Designing a minibinder against cytochrome C

The target is cytochrome C from Pseudomonadaceae.

Target sequence: MTGVATAVLLLSTAAQAQLKPEEMVETRQAGYQFMSWNMGKIKAQVVDGEESYDQAKVAAAANAIAAIANSGMGSLYSPDTTTAQLGDKTRLKPEFFQNLDEAGRIGREFNTAANQLAKVAAEGDQAAIKKAFGDVGGSCKSCHDKFRAE

Starting binder sequence: DDDEDAASAALRKHAEYSVRQPGVDPDRLRRLADIFDSLDDDDEENRAARRRLIRAIREIESS

This is the structural model for those sequences.
């Protein structure tokens, strides 16, 4: 009777692992919220000069951003997670899934910029950090401009 | 403070999904676990989230 036990285990595992569309949205928004908080720490120290520069703290913030960027964020996007399906629970336009080549390109640009920011933050070159910070912000803006509802 | 508490809650929510992704790269989970180590915040919810990440890494690497 080993086949019956196997089938029960597989069914239980699948039911527990799946996120609902609303949970996908909440999870990706949480990732962006955490990244934004860390971007603010870098901005205060390196871009605005409002706080004293601390290389270890800037590097930690940059590493946190890159870790989220590399965490598989793309799996949190499905056609059921746009404004067409969820209304005001998300700002993601349905055209995201009609333009996957462009969406993918922008997502890769963001990941590359986040990884570069972590690299130059570890090296401590404040001018390079400021440039990489701008590249991360620019890729965020590109995605928002094309795919985020007002 | 309130901003750090909100950021920690956001990180915990994100990590919860990351451990449930099929075929997830354990190096990605390790980097997330390292974030919890860098937080100044010492609370049980962060420690529990980190433990779930470490457990998932061990399961992937032992299979």
């Amino acid at each position: 009777m080993t086949g019956v036990a196997t089938a029960v285990l597989l069914l239980s595992t699948a039911a527990q692992a799946q996120l609902k569309p609303e949970e996908m949205v909440e999870t990706r928004q949480a990732g962006y919220q955490f990244m934004s908080w860390n971007m603010g720490k870098i901005k205060a120290q390196v871009v605005d000069g409002e706080e004293s520069y601390d290389q270890a703290k800037v590097a930690a913030a940059a590493n946190a951003i890159a870790a989220i960027a590399n965490s598989g964020m793309g799996s949190l996007y499905s056609p059921d997670t746009t404004t067409a399906q969820l209304g005001d629970k998300t700002r993601l336009k349905p055209e995201f899934f009609q333009n996957l080549d462009e969406a993918g390109r922008i997502g890769r640009e963001f990941n590359t910029a986040a990884n570069q920011l972590a690299k130059v933050a570890a090296e401590g070159d404040q001018a390079a950090i400021k440039k990489a910070f701008g590249d991360v912000g620019g890729s965020c803006k590109s995605c928002h401009d094309k795919f985020r509802a007002e | 403070d309130d901003d750090e508490d909100a950021a920690s809650a956001a990180l915990r929510k994100h990590a919860e999904y990351s451990v449930r992704q099929p075929g997830v790269d354990p190096d990605r989970l390790r980097r997330l676990a390292d974030i919890f180590d860098s937080l100044d915040d010492d609370d049980e919810e962060n420690r529990a989230a980190r433990r779930r990440l470490i457990r998932a890494i061990r399961e992937i690497e032992s299979s």

All structures and binding outcomes here are predicted by computation, and none is measured.

What happens when the starting binder takes the mutations L11→P + R28→A? Its L11, in the first helix, rests on target F34. Its R28, in the second, lies against target N70 and S71 and hydrogen bonds to the backbone of N70.

Result: The design is far inferior by the score, with no reliable binding geometry, so the start remains the current lead. Proline may disrupt the helix, and alanine cannot make arginine's hydrogen bond. Either could be responsible.

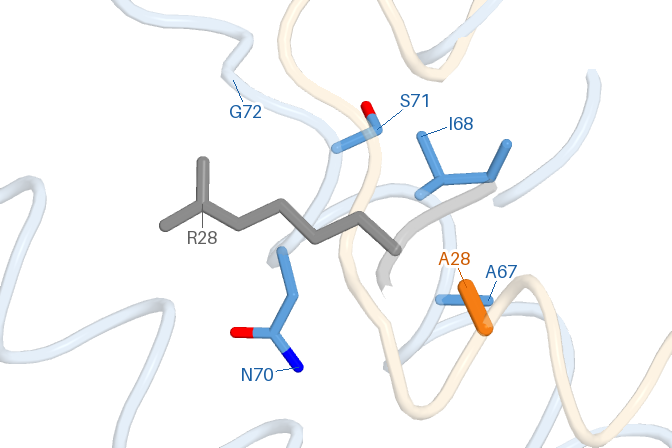
R28→A is overlaid on the earlier pose near target N70 and S71, with the old side chain gray, the new one orange and target residues blue. Here and below, any dashes link polar atoms that lie close in one sampled model; a bond that most other predictions lack is treated as absent in the text.

How does R20→M + R31→H fare? Binder R20 hydrogen bonds to the backbone of target Q16, A17 and Q18 and touches L19, while binder R31 only grazes target A67 and N70.

Result: This is a poorer predicted binder. M20 rests on target Q16, and H31 on target A67. Methionine's side chain cannot donate hydrogen bonds, a loss that may outweigh the new packing.

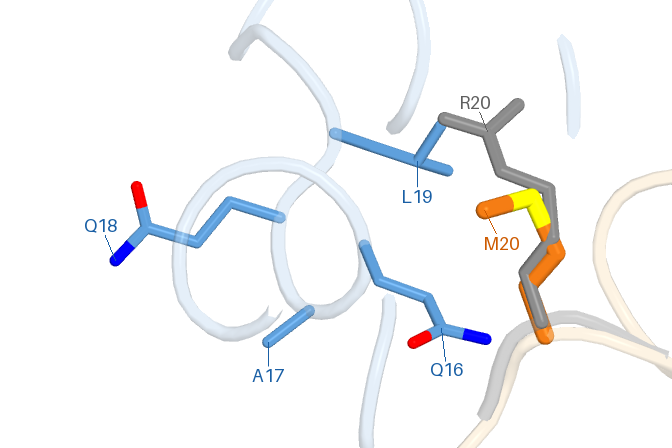
R20→M is shown with target Q16, A17, Q18 and L19.

What about A6→Y + Q21→V? Binder A6 brushes target Q33, and binder Q21, in a loop, hydrogen bonds to target S75.

Result: Predicted binding is much poorer, and the binder cannot be placed with confidence. Valine lacks the amide that bonded to the target, and tyrosine adds bulk at the interface edge, but their effects cannot be separated.

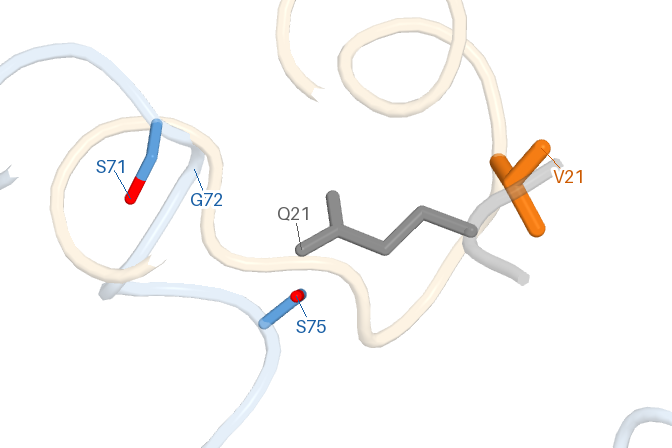
Q21→V is overlaid on the earlier pose beside target S71, G72 and S75.

What would you expect of A6→H + Y17→G? Binder A6 hardly reaches target Q33, while binder Y17 lies against target L19, T27 and L76 and hydrogen bonds to S75.

Result: By the score it is far inferior, and no dependable complex emerges. Glycine removes the whole ring and tends to loosen helices, a plausible cause, though H6 may contribute.

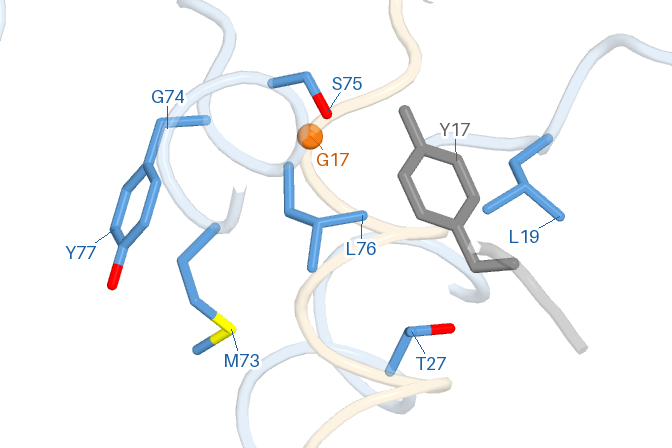
Y17→G is overlaid on the earlier pose among target L19, T27, S75 and L76.

And if the pair is E4→A + A6→H? Binder E4 lies against target W37, and binder A6 skims target Q33.

Result: The design is a much poorer predicted binder, of uncertain placement. Glutamate's carbon chain may usefully cover the tryptophan, or histidine may be unwelcome at position 6.

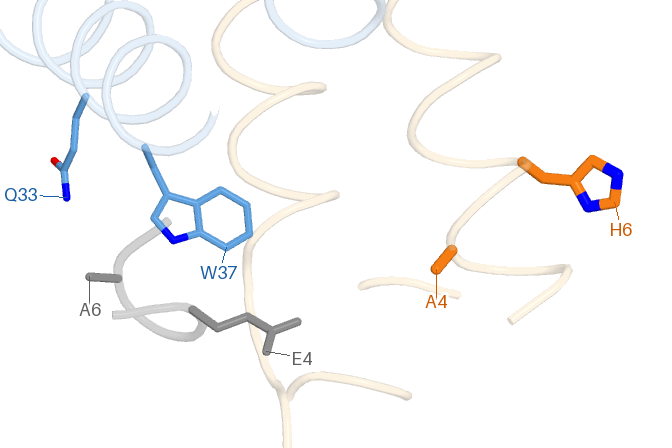
E4→A + A6→H is overlaid on the earlier pose next to target Q33 and W37.

What does D3→E + I35→V do? Binder D3 grazes target W37, and binder I35, in the second helix, meets target F34, A64 and A67.

Result: Superior by the score, this design becomes the current lead, and both mutations carry forward. E3 still only grazes target W37, while V35 keeps target F34 and A64 but gives up A67. The smaller branched side chain may fit this nonpolar patch more comfortably, and glutamate generally suits helices better than aspartate. The contacts alone do not explain the gain.

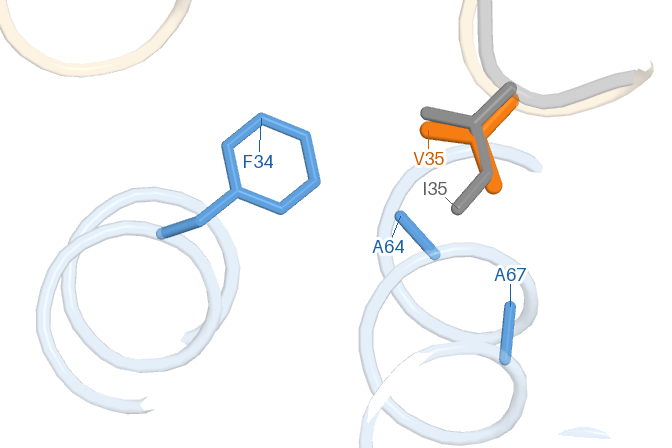
I35→V is shown with target F34, A64 and A67.

Where does A7→L + V35→A take us? In the current lead, A7 rests on target W37, and V35 on target F34 and A64.

Result: It is a far poorer predicted binder. L7 reaches target Q33, F34 and W37, while A35 retains only target A64. Other contacts shift too: binder A10 leaves target Q33, and the backbone of binder S38 hydrogen bonds to target K41. Leucine may nudge the helix out of place, and alanine may be too short to cover target F34.

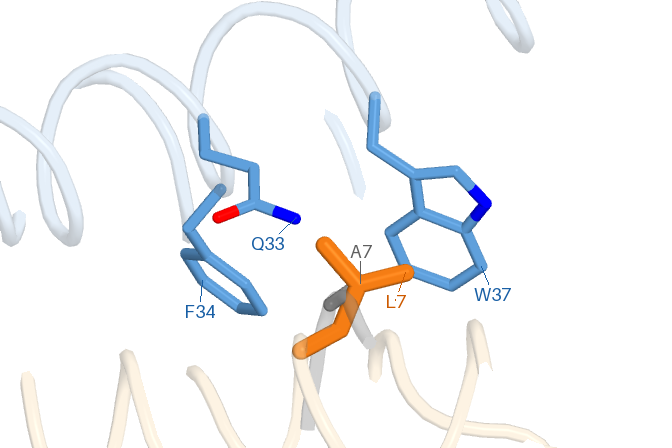
A7→L is shown beside target Q33, F34 and W37.

How about H14→L + E45→Q? Binder H14 sits against target T27, G31 and I68 and hydrogen bonds to S71. Binder E45, in the third helix, has no lasting contact with the target.

Result: This design is inferior by the score. L14 touches only target I68, Q45 stays clear, and binder R20 loses target L19. Leucine probably fills this site less well than a flat ring.

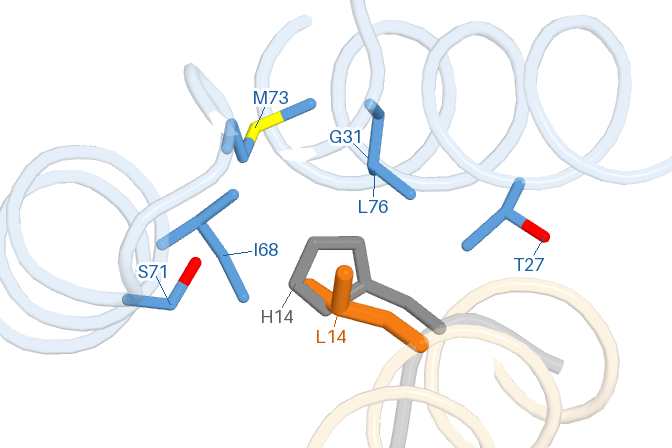
H14→L is shown among target T27, G31, I68 and S71.

What follows from A6→L + L11→K? Binder A6 is at the fringe of target Q33, and binder L11 leans on target F34.

Result: The design is far inferior by the score and has no trustworthy docked arrangement. A likely reason is that lysine brings a charge to a place where leucine covered a nonpolar ring.

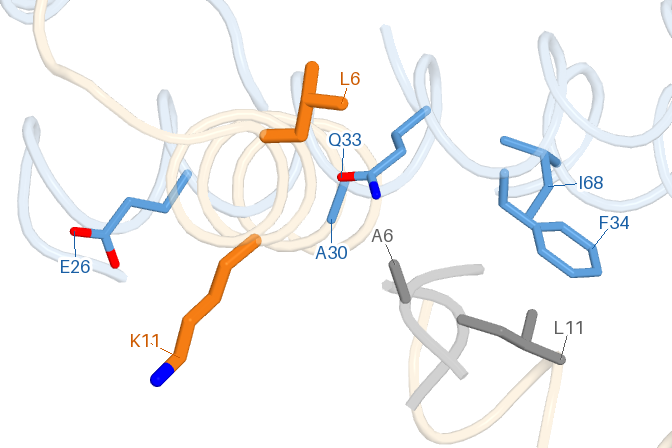
A6→L + L11→K is overlaid on the earlier pose near target Q33, F34 and I68.

How do two valines, A6→V + A10→V, compare with the current lead? Binder A6 brushes target Q33, while binder A10 sits against target A30 and Q33.

Result: They give a much poorer predicted binder, whose position is unresolved. Valine branches close to the backbone, so it could crowd the target helix, and it also favors helix formation less than alanine does.

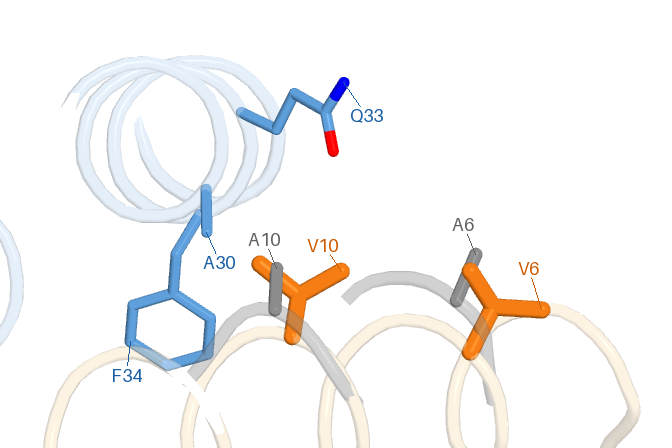
A6→V + A10→V is shown with target A30, Q33 and F34.

What if those same alanines, A6 skimming target Q33 and A10 against target A30 and Q33, undergo A6→L + A10→S?

Result: The design is about level by the score, and the current lead stays. L6 hardly meets target Q33, S10 keeps only target A30, and binder R20 loses target L19. A small residue seems acceptable at position 10. Since L6 is tolerated here, L11→K is the likelier cause of the earlier drop that involved both.

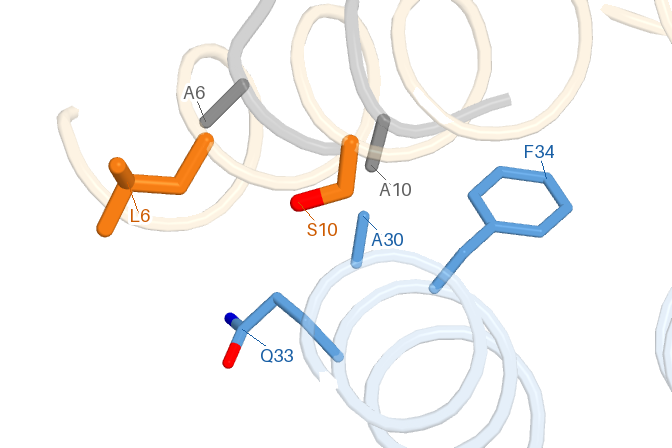
A6→L + A10→S is shown with target A30, Q33 and F34.

What is your guess for A6→V + H14→N? Binder A6 grazes target Q33, and binder H14 contacts target T27, G31 and I68, with a hydrogen bond to S71.

Result: Predicted binding is far poorer, with no convincing complex. Asparagine can hydrogen bond but lacks the ring's surface, which may matter more. However, V6 has now appeared in two large drops and could share the blame.

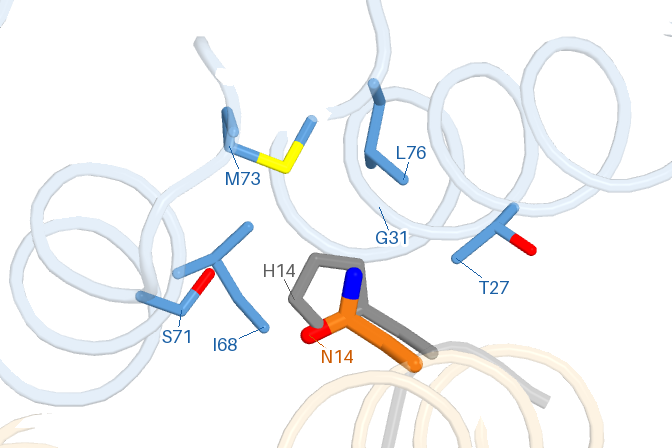
H14→N is shown among target T27, G31, I68 and S71.

What comes of K13→E + R28→L? Binder K13 lies along target E26 and A30. Binder R28 touches target N70 and S71 and hydrogen bonds to the N70 backbone.

Result: By the score this is far inferior, and the binding mode is uncertain. E13 would plausibly be repelled by target E26, while leucine cannot replace arginine's hydrogen bond.

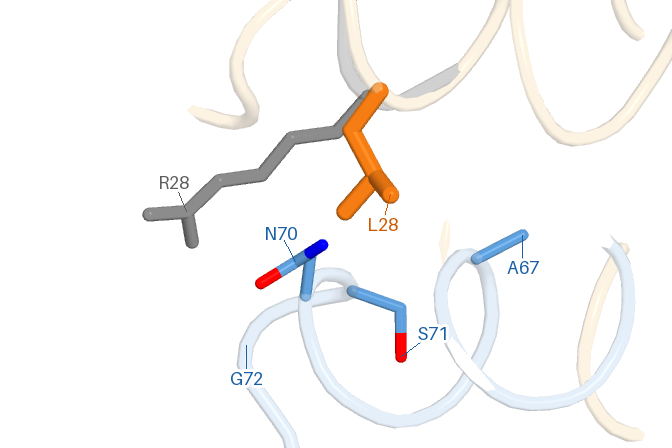
R28→L is overlaid on the earlier pose beside target A67, N70, S71 and G72.

How does the binder respond to L11→V + R20→V? Its L11 rests on target F34, and in the current lead its R20 touches target L19 and forms a salt bridge with E23.

Result: It is a much poorer predicted binder and cannot be reliably positioned. Valine may fall short of target F34 from position 11, and it offers no charge at position 20.

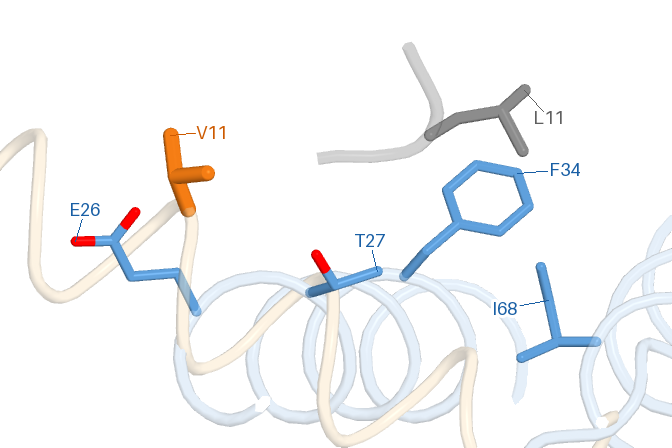
L11→V is overlaid on the earlier pose near target F34 and I68.

What about D2→E + H14→F? Binder D2 makes no persistent target contact. Binder H14 lies against target T27, G31 and I68 and hydrogen bonds to S71.

Result: This is a better predicted binder and becomes the current lead, with both mutations kept. F14 touches target T27, G31, I68 and S71 and adds M73, although binder R20 loses target L19. E2 remains off the interface, so the ring is the likelier contributor, though it is not tested alone. Broader nonpolar packing appears to repay the lost hydrogen bond, perhaps because target G31, lacking a side chain, leaves room for a ring.

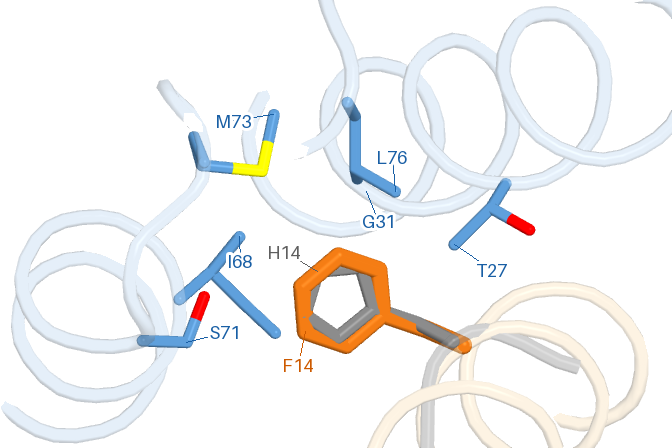
H14→F is shown among target T27, G31, I68, S71 and M73.

What would A10→E + K13→R do? Binder A10 meets target A30 and Q33. Binder K13 lies on target E26 and A30 and, in the current lead, forms a salt bridge with E26.

Result: The design is inferior by the score. E10 keeps alanine's partners, but R13 touches only target A30. The lost salt bridge may explain the decline, suggesting that a positive charge also needs suitable geometry. E10 might even draw the arginine toward itself.

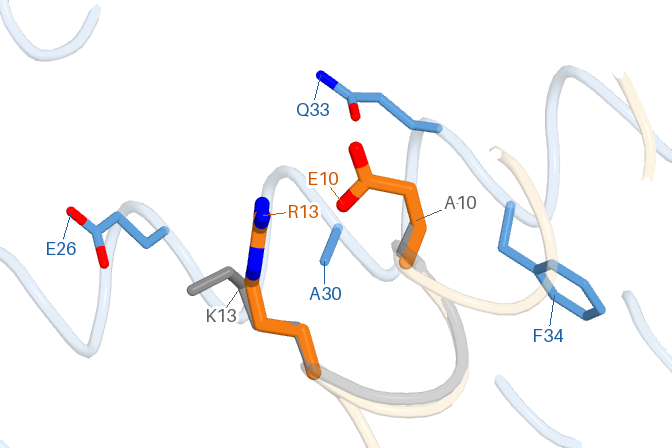
A10→E + K13→R is shown with target E26, A30, Q33 and F34.

How does E3→M + Q21→E turn out? In the current lead, E3 only brushes target W37, and Q21 only brushes target S75.

Result: Predicted binding is poorer. Both new side chains stay marginal, and binder R28 gains a hydrogen bond to the backbone of target S71. These contacts do not account for the decline.

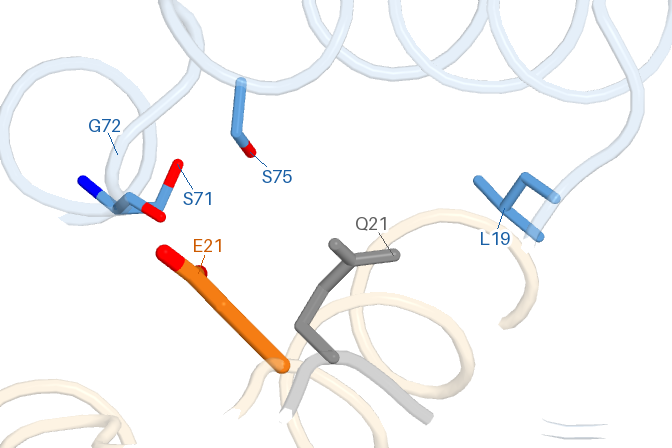
Q21→E is shown near target L19, S71, G72 and S75.

And E3→L + K13→L? Binder E3 skims target W37, while binder K13 rests on target E26 and A30 and pairs with the charge of E26.

Result: It is inferior to the current lead by the score. L3 stays peripheral, L13 still touches target E26 and A30, and binder L39 gains target W37. The salt bridge is gone, which again suggests that the charge pair is useful.

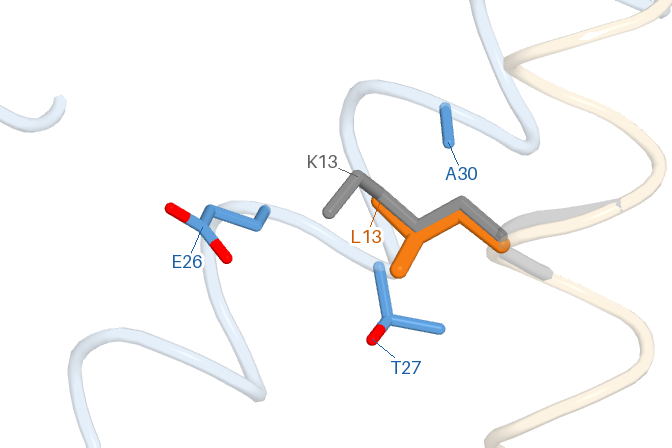
K13→L is shown beside target E26, T27 and A30.

What happens with F14→L + Y17→F? Binder F14 spans target T27, G31, I68, S71 and M73, and binder Y17 now rests on target L19 and T27.

Result: This is a poorer predicted binder. L14 keeps only target G31 and I68, while F17 holds its partners and adds target L76. Among other shifts, binder K13 stops packing against target E26. Leucine at position 14 has now accompanied a decline twice, consistent with a preference for a ring.

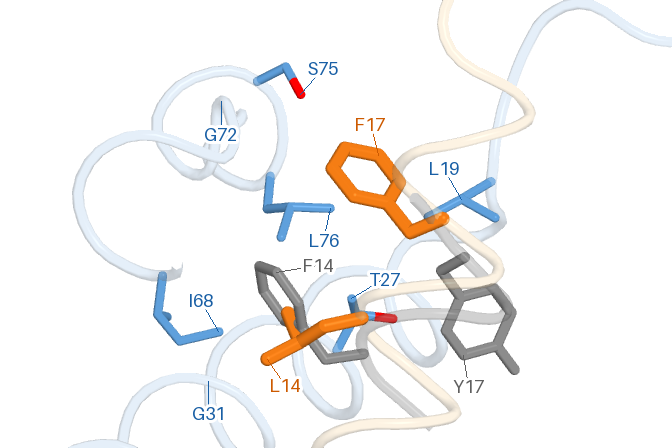
F14→L + Y17→F is overlaid on the earlier pose among target L19, T27, G31, I68 and L76.

The best design overall carries D2→E + D3→E + H14→F + I35→V. It is a far better predicted binder than the start, with a confidently modelled interface.

Final sequence: DEEEDAASAALRKFAEYSVRQPGVDPDRLRRLADVFDSLDDDDEENRAARRRLIRAIREIESS

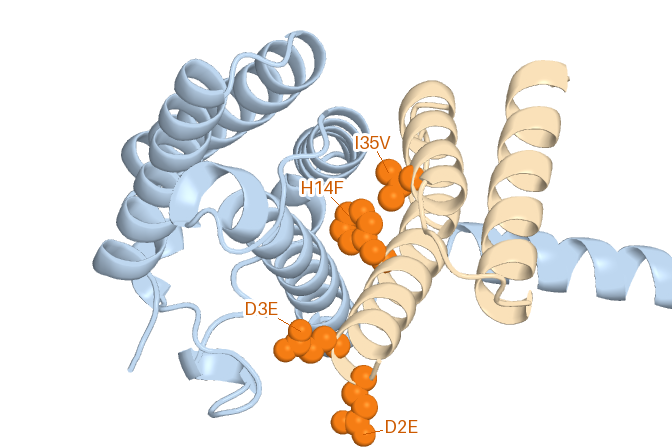
The whole final complex is shown with the target pale blue, the binder pale orange and the side chains that differ from the start as orange spheres.

So what does this target want from a binder? Because the mutations come in pairs, each preference is an inference. The predictions favor a nonpolar center: phenylalanine at binder position 14 against target T27, G31, I68, S71 and M73, leucine at 11 on target F34, and valine at 35 on target F34 and A64. They also favor a ring at 17 over target L19 and T27, and small residues at 7 and 10, facing target W37, A30 and Q33.

Around that center, the predictions favor keeping binder E4 on target W37, binder K13 and R20 in salt bridges with target E26 and E23 respectively, binder R28 bonded to the backbone of target N70, and glutamine at binder position 21. They disfavor proline or glycine in the first helix, a charge at 11, extra bulk at 7 or 10, alanine at 35, loss of the ring at 14, and removal of the positive side chains at the rim.